User: The target is a WYL domain-containing protein from Hyphomicrobiales.

Target sequence: MPSATYELFLAAMRGRRQIVCLYQGHRRELCPILLGRTGLEEKCLAYQFGGDTSAGRLPAAGEWKCLKLRDVRDAVLRDGPWRSGAAHSTAQTCMKMVEYDVNPASPYHPVFRL

Starting minibinder: NKEFLNELGQKFTREEMEESFEYLESVAKSLKGVPESYIEYIRAKKEKALKTGINAFKYMQQISYYLHLKRRKQQQ

Structure prediction before any mutation:
């Protein structure tokens, strides 16, 4: 079965809801954009618009983050503006099997467009 | 053939491909209403894809789609 975290992130994408979680010891405020896998590893390409990073302060324009979902802790859904940032690059390397994309014009050949 | 490509031209390692099919088979076994013949289908496609290097990504997408629909029905 997909992990509980994978299903929570999918629910956020379907409902255009934010995720608040701990990741690598830092509180993150995210909108998940791509969800999928490389091998057994469940992954999310998310737009981080709040919280901190392991590299320090988040830029004011936010950042795209490639998350290993097994490293996500204490994730909850939160209502708020859907913040997808600028259009993501066609050259993403976060995951090799894109199962879900929120972008209807996805260049990544997802199994589902949400 | 050691190289497997997704539709964006990204290479999978053999191990990543094996793990991808293992993940899909595990999901199939855990779901109610997935017949044993479909689990055998997943195994056959895994073996064919790993042997030939042909259509591996396409099979993974098709299987993922089928299993997603089965998961949704069980959540209703």
């Amino acid at each position: 079965m997909p992990s509980a975290t994978y299903e929570l992130f999918l629910a956020a994408m379907r409902g255009r809801r934010q995720i608040v979680c701990l990741y690598q010891g830092h509180r993150r405020e995210l909108c998940p954009i791509l969800l999928g896998r490389t091998g057994l590893e469940e992954k999310c390409l998310a737009y981080q618009f709040g919280g901190d990073t392991s590299a320090g302060r988040l830029p004011a324009a936010g950042e795209w983050k490639c998350l290993k979902l097994r490293d996500v802790r204490d994730a909850v859904l939160r209502d708020g503006p859907w913040r997808s940032g600028a259009a993501h690059s066609t050259a993403q390397t976060c995951m090799k099997m894109v199962e879900y994309d929120v972008n209807p014009a996805s260049p990544y050949h997802p199994v589902f467009r949400l | 053939n050691k190289e497997f490509l997704n539709e964006l031209g990204q290479k999978f390692t053999r191990e990543e491909m094996e793990e991808s099919f293992e993940y899909l088979e595990s999901v199939a076994k855990s779901l109610k209403g997935v017949p044993e013949s479909y689990i055998e289908y997943i195994r056959a496609k895994k073996e064919k894809a790993l042997k030939t290097g042909i259509n591996a990504f396409k099979y993974m997408q098709q299987i993922s789609y089928y299993l997603h629909l089965k998961r949704r029905k069980q959540q209703q």

Reply: Nothing here is measured: every structure and outcome is a computed prediction.

User: What do the binder replacements K11→R and Y23→L do?

Reply: The design ranks far lower than the starting incumbent. Loop residue K11 hydrogen-bonds through its backbone to target K96, while Y23 in helix 1 lies against target R37 and L40 and hydrogen-bonds to E42. Leucine lacks both ring and hydroxyl, which may matter, but the design has no reliable placement to inspect.

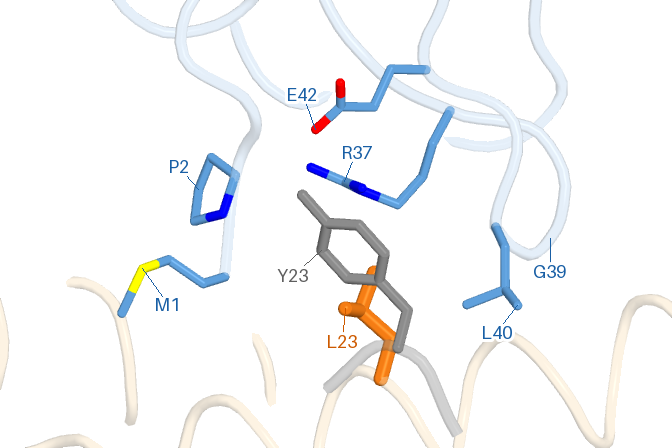
Y23→L near target R37, L40 and E42, with the old side chain gray, the new one orange and target residues blue. In every panel, a dashed line is a polar contact in that particular model; the text counts only contacts that most of the models share.

User: What about E16→D with S20→T, both in helix 1?

Reply: The pair is predicted to stabilize the complex and becomes the incumbent. The shorter D16 keeps the salt bridge to target K96 but no longer rests against T38. T20 grazes target G39, as serine did, and also M97. Binder Y23 shifts its hydrogen bond from target E42 to R37. Neither replacement can be credited alone.

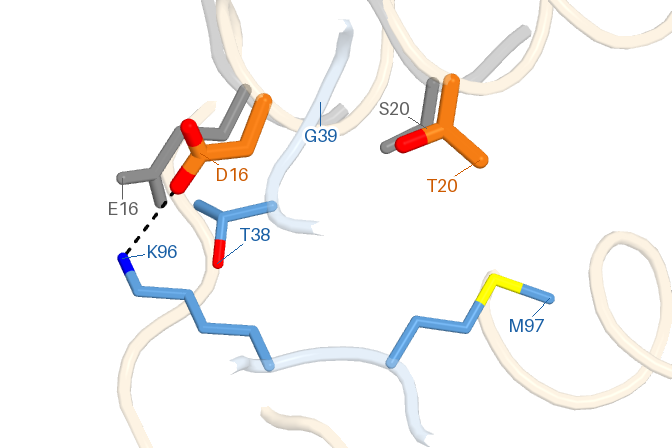
E16→D and S20→T beside target T38, G39, K96 and M97.

User: And F12→L with R71→E?

Reply: Binding is predicted to weaken sharply, and no dependable binding mode emerges. Loop residue F12 leans on target K96. R71, in helix 3, touches target M1 and P2, hydrogen-bonds to Y100 and forms a salt bridge with the target's E7. Glutamate would face that acid with a like charge, a plausible cost.

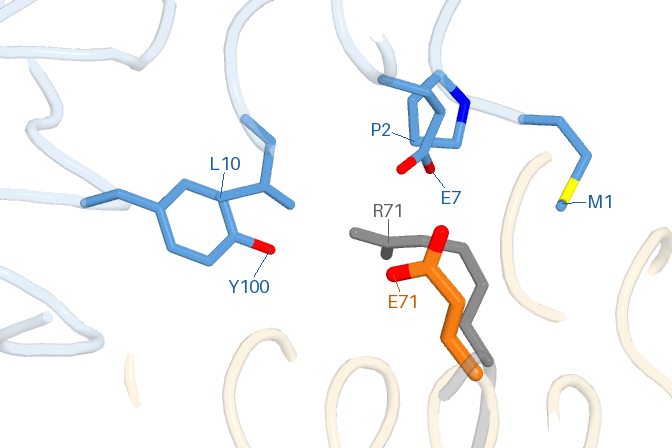
R71→E overlaid on the incumbent's pose, near target M1, P2, E7 and Y100.

User: How does the binder fare with E7→P and Q61→K?

Reply: It outperforms the incumbent in silico and takes its place. P7 rests against target H109 as glutamate did. In helix 3, K61 preserves glutamine's hydrogen bond to the H109 backbone and its contact with V111. Proline might stiffen its loop, but these unchanged contacts don't explain the gain.

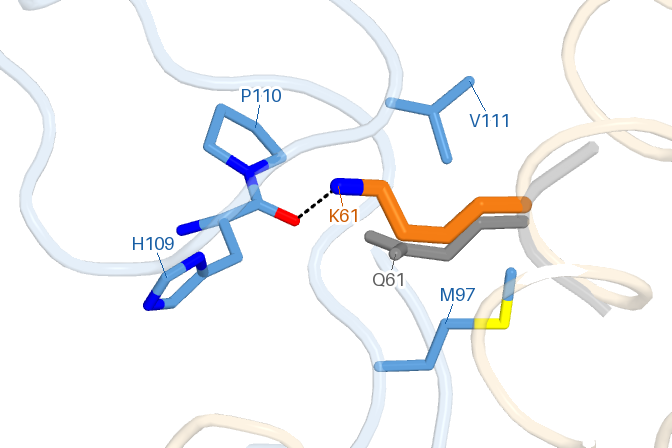
Q61→K beside target H109, P110 and V111.

User: What happens with Y23→W and H68→R?

Reply: The design ranks far lower and cannot be placed with confidence. Y23 hydrogen-bonds to target R37, and H68 in helix 3 sits against target Y100 and F112, hydrogen-bonding to the tyrosine. Tryptophan adds bulk and drops the hydroxyl, while arginine brings positive charge near target R14. Either could be responsible.

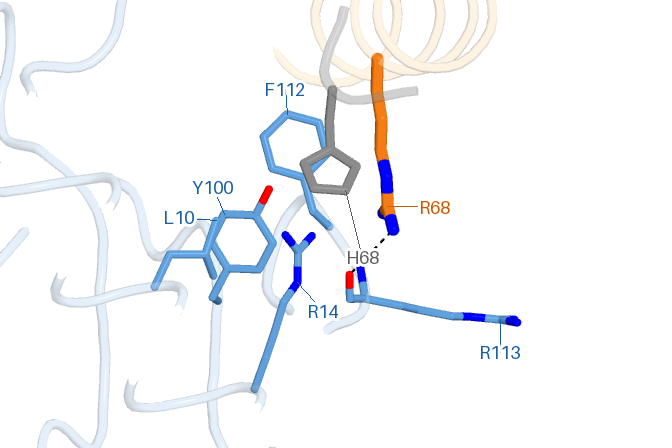
H68→R near target R14, Y100 and F112.

User: And L8→A with Y65→Q?

Reply: The ranking is essentially unchanged, so the incumbent stays. Shortening loop residue L8 gives up target Y108 for a faint touch on H109. In helix 3, Q65 still covers target V111 and F112, suggesting that an aromatic ring is optional there.

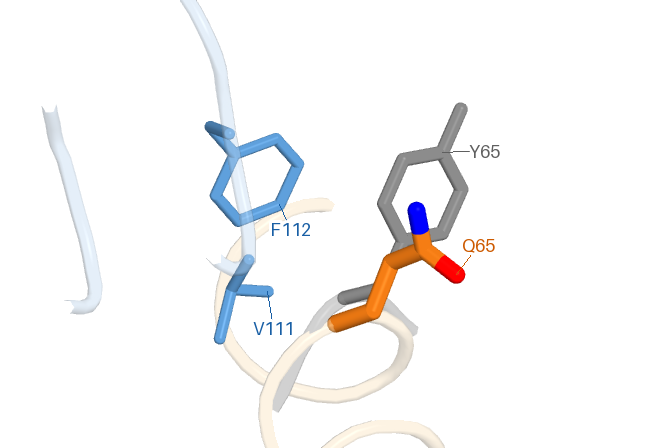
Y65→Q beside target V111 and F112.

User: What comes of T20→E and K61→Q?

Reply: They are predicted to destabilize the complex substantially. Q61 keeps lysine's contacts. E20 meets target M97 and gains a salt bridge to R37, but binder Y23 loses its hydrogen bond to R37, and E19 loses its bond to the target's L40 backbone. The longer acid may be upsetting its neighbors in helix 1.

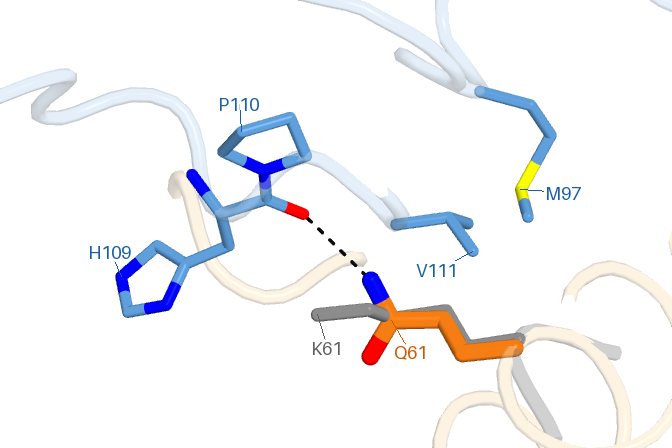
K61→Q beside target H109, P110 and V111.

User: What if F12→L is paired with L31→V?

Reply: This design underperforms in silico. L12 still lies against target K96, but V31, in the loop after helix 1, has no lasting target contact, whereas leucine reached M1. Valine may be too short, though losing the F12 ring could also contribute.

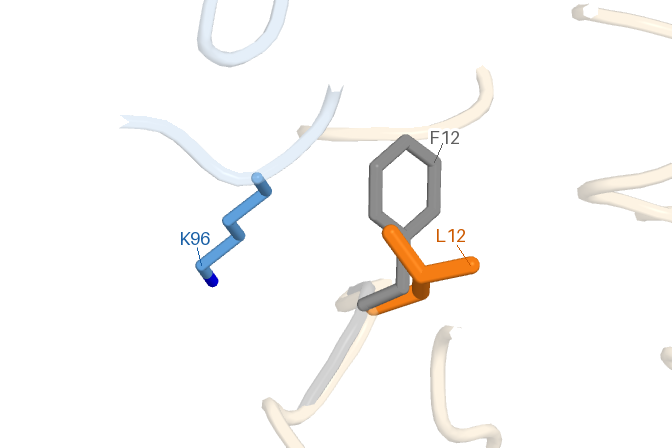
F12→L beside target K96.

User: How about N6→W and M60→I?

Reply: Predicted binding is much weaker, with no trustworthy arrangement of the complex. Loop residue N6 hydrogen-bonds to the backbone of target K96, and M60 in helix 3 nestles against M97. Tryptophan may not fit in place of a small amide, and branched isoleucine may not mimic flexible methionine.

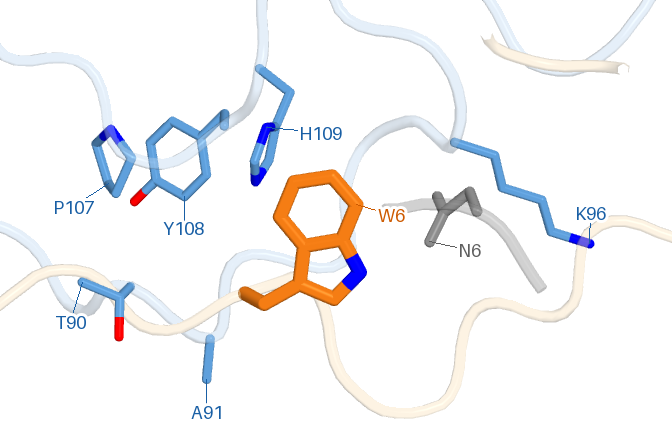
N6→W overlaid on the incumbent's pose, near target K96, Y108 and H109.

User: And E19→Q with S64→H?

Reply: The pair ranks far lower. Q19 retains glutamate's contacts with target G39 and L40, including the backbone hydrogen bond. In helix 3, H64 keeps serine's hydrogen bond to target E99 and contact with V111, and also presses against M97 and E99. Crowding or the lost charge might matter, but the contacts show no clear cause.

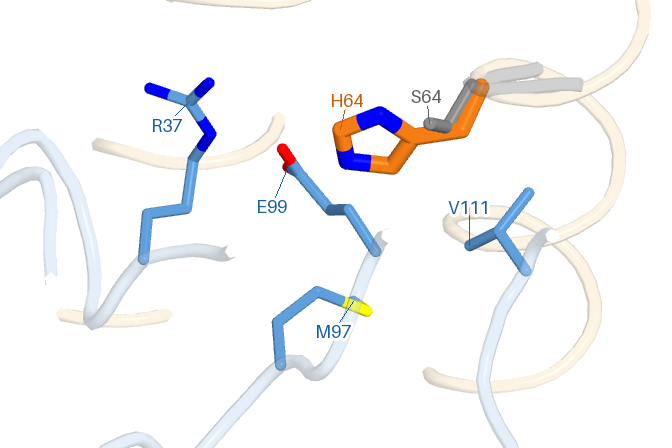
S64→H among target M97, E99 and V111.

User: What do E19→R and H68→A give?

Reply: A large predicted destabilization, with the binder's position left uncertain. Arginine reverses the charge beside target G39 and L40, not far from R37. Alanine removes the ring that meets target Y100 and F112, along with its hydrogen bond. The two effects can't be separated.

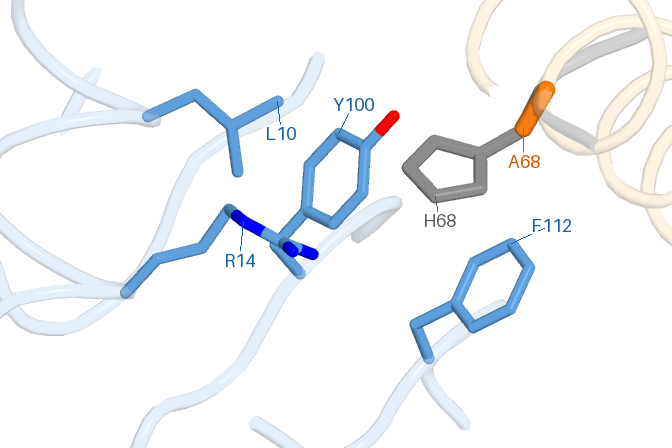
H68→A overlaid on the incumbent's pose, near target R14, Y100 and F112.

User: What about L31→Q and S64→D?

Reply: The design is predicted to bind far more weakly and finds no convincing fit. Glutamine puts a polar group where leucine meets the hydrophobic target M1. Aspartate replaces a hydrogen-bond donor to target E99 with a negative charge, which could repel it.

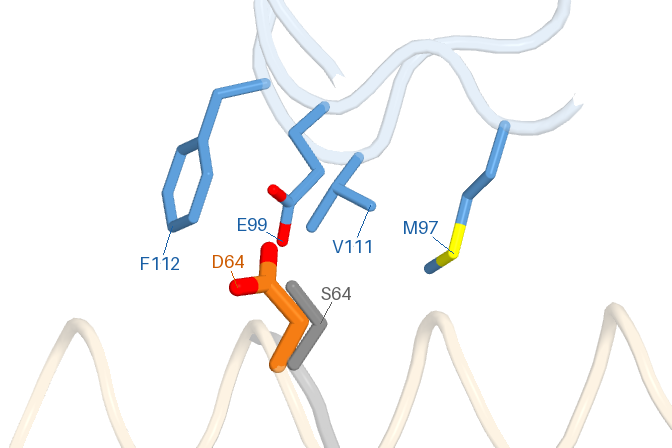
S64→D overlaid on the incumbent's pose, near target M97, E99 and V111.

User: And L8→I with L69→Y?

Reply: It ranks about level, and the incumbent remains. I8 keeps leucine's contact with target Y108, while Y69 in helix 3 only skims F112, which leucine sat against. Binder M60 loses contact with target M97, and H68 loosens against Y100, without an evident net cost.

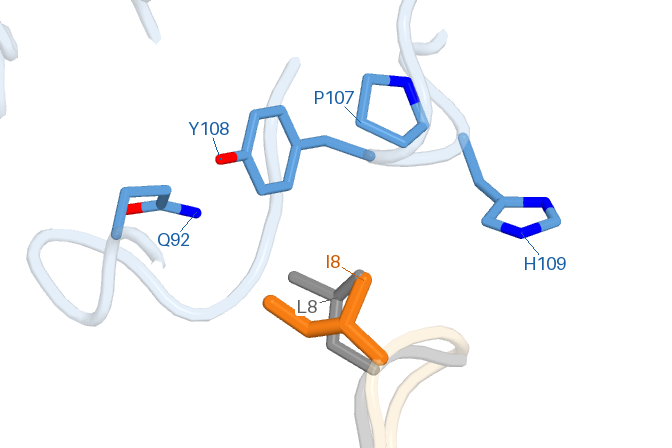
L8→I beside target P107, Y108 and H109.

User: How do V27→F and S30→E in helix 1 fare?

Reply: They are predicted to strengthen binding, and this becomes the incumbent. Both original residues touch target M1. The larger F27 reaches P2 as well, and E30 adds a hydrogen bond to the M1 backbone. Binder E22 and H68 gain contacts with target L40 and Y6, respectively, while R71 lets go of P2 and Y100. Fuller coverage of the target's N-terminus plausibly explains the pair's advantage.

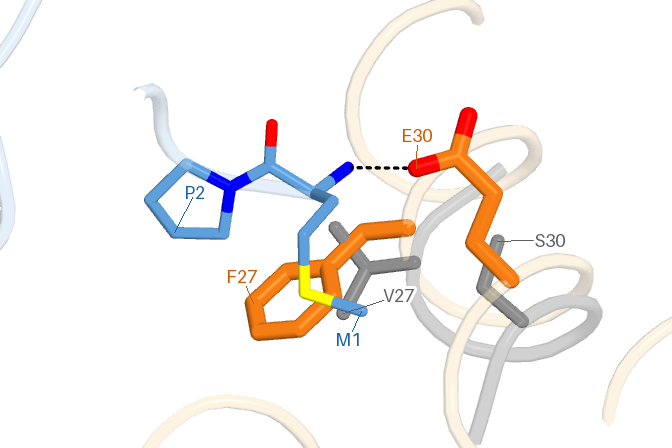
V27→F and S30→E beside target M1 and P2.

User: What about K11→F with D16→V?

Reply: The design underperforms badly in silico. F11 keeps the backbone hydrogen bond to target K96, which needs no particular side chain. V16 touches target T38 but cannot form aspartate's salt bridge with K96, making that loss the likelier cause.

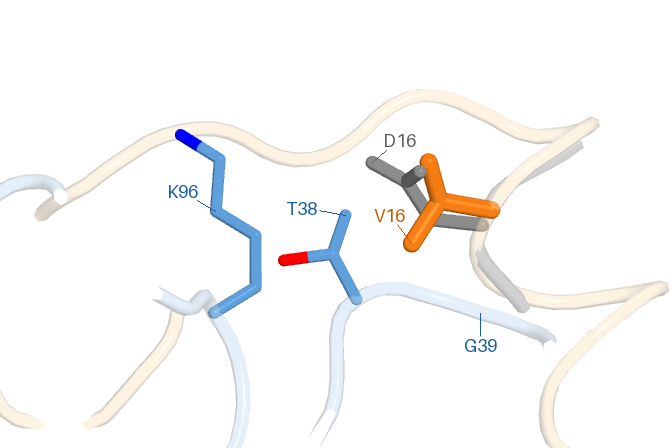
D16→V near target T38, G39 and K96.

User: And L8→A combined with K61→Q?

Reply: Predicted binding hardly changes, so neither is kept. A8 again trades target Y108 for a light brush with H109, and Q61 holds the H109 backbone and V111 as lysine did. This tolerance points toward T20→E as the problem in the earlier pairing with K61→Q, although the incumbent has since changed.

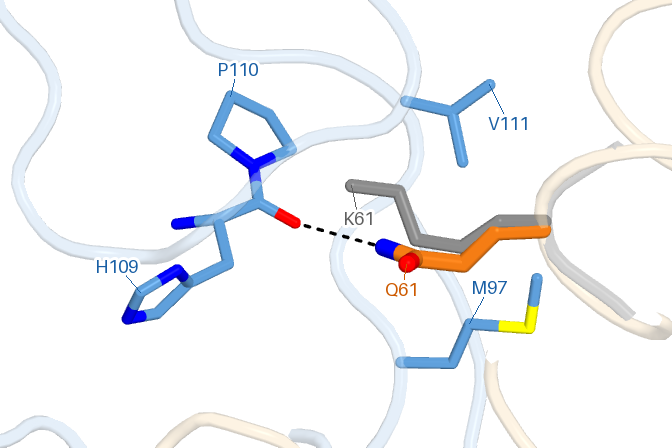
K61→Q near target M97, H109 and V111.

User: What do S64→A and R71→L do?

Reply: The design ranks about the same, leaving the incumbent in place. A64 gives up the hydrogen bond to target E99. L71 lies against target M1 and P2 but loses the salt bridge to the target's E7. Binder R72 picks up that bridge and a hydrogen bond to Y100, which may compensate.

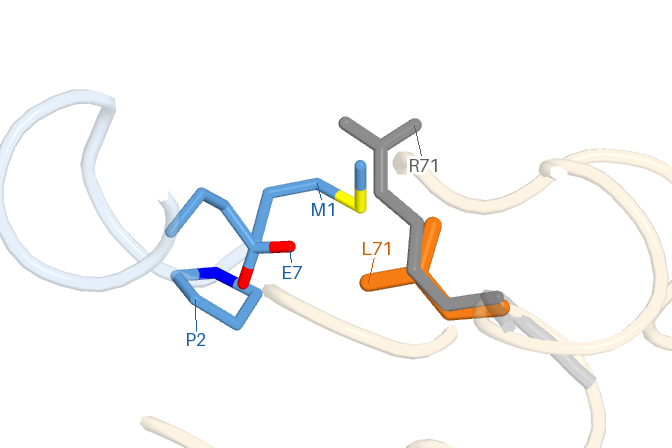
R71→L beside target M1, P2 and E7.

User: And K11→E with K61→Y?

Reply: The two perform on a par with the incumbent in silico and are not adopted. E11 keeps the backbone bond to target K96 despite the reversed charge. Y61 still hydrogen-bonds to the target's H109 backbone and touches V111, and it gains M97 as binder F57 loses that contact.

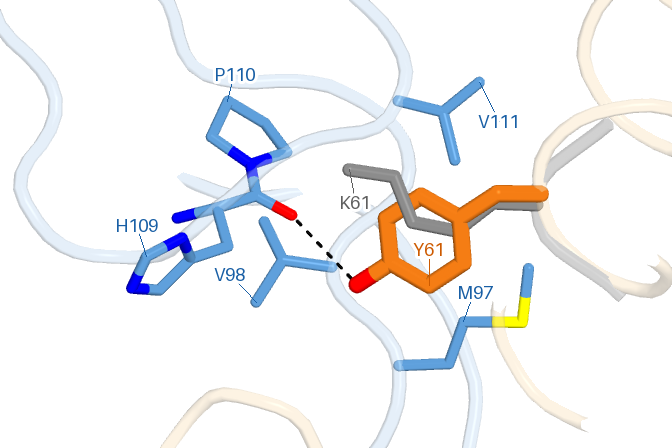
K61→Y among target M97, H109 and V111.

User: Which design is best overall?

Reply: The one carrying E7→P, E16→D, S20→T, V27→F, S30→E and Q61→K. It ranks far higher than the start, with a confidently predicted interface.

Its sequence is: NKEFLNPLGQKFTREDMEETFEYLESFAKELKGVPESYIEYIRAKKEKALKTGINAFKYMKQISYYLHLKRRKQQQ

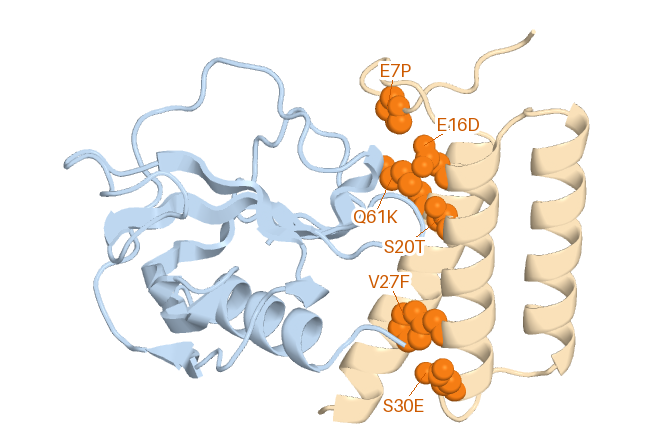
The final complex, with the target pale blue, the binder pale orange and side chains that differ from the start as orange spheres.

User: What does this target want from a binder?

Reply: Since replacements came in pairs, preferences at single positions are inferences. The predictions favor an acid at binder position 16 facing target K96, with N6, the backbone of position 11 and F12 holding the same residue. Around target M1 and P2 they favor hydrophobic bulk at 27 and 31, with glutamate at 30 to meet the backbone. Along the target's R37 to L40 loop, they favor keeping E19 and Y23, with a small residue at 20.

In helix 3, they favor M60 against target M97, a small neutral residue at 64 near E99, and H68 against Y100 and F112. Position 61 accepts lysine, glutamine or tyrosine, each donating a hydrogen bond to the target's H109 backbone, and arginine at 71 or 72 can pair with the target's E7. Binder positions 8, 65 and 69 look permissive.

The predictions argue against acids at 20, 64 or 71, bulk at 64, a shorter or polar residue at 31, and losing the acid at 16. Extra contacts alone, even a new salt bridge, do not ensure tighter predicted binding.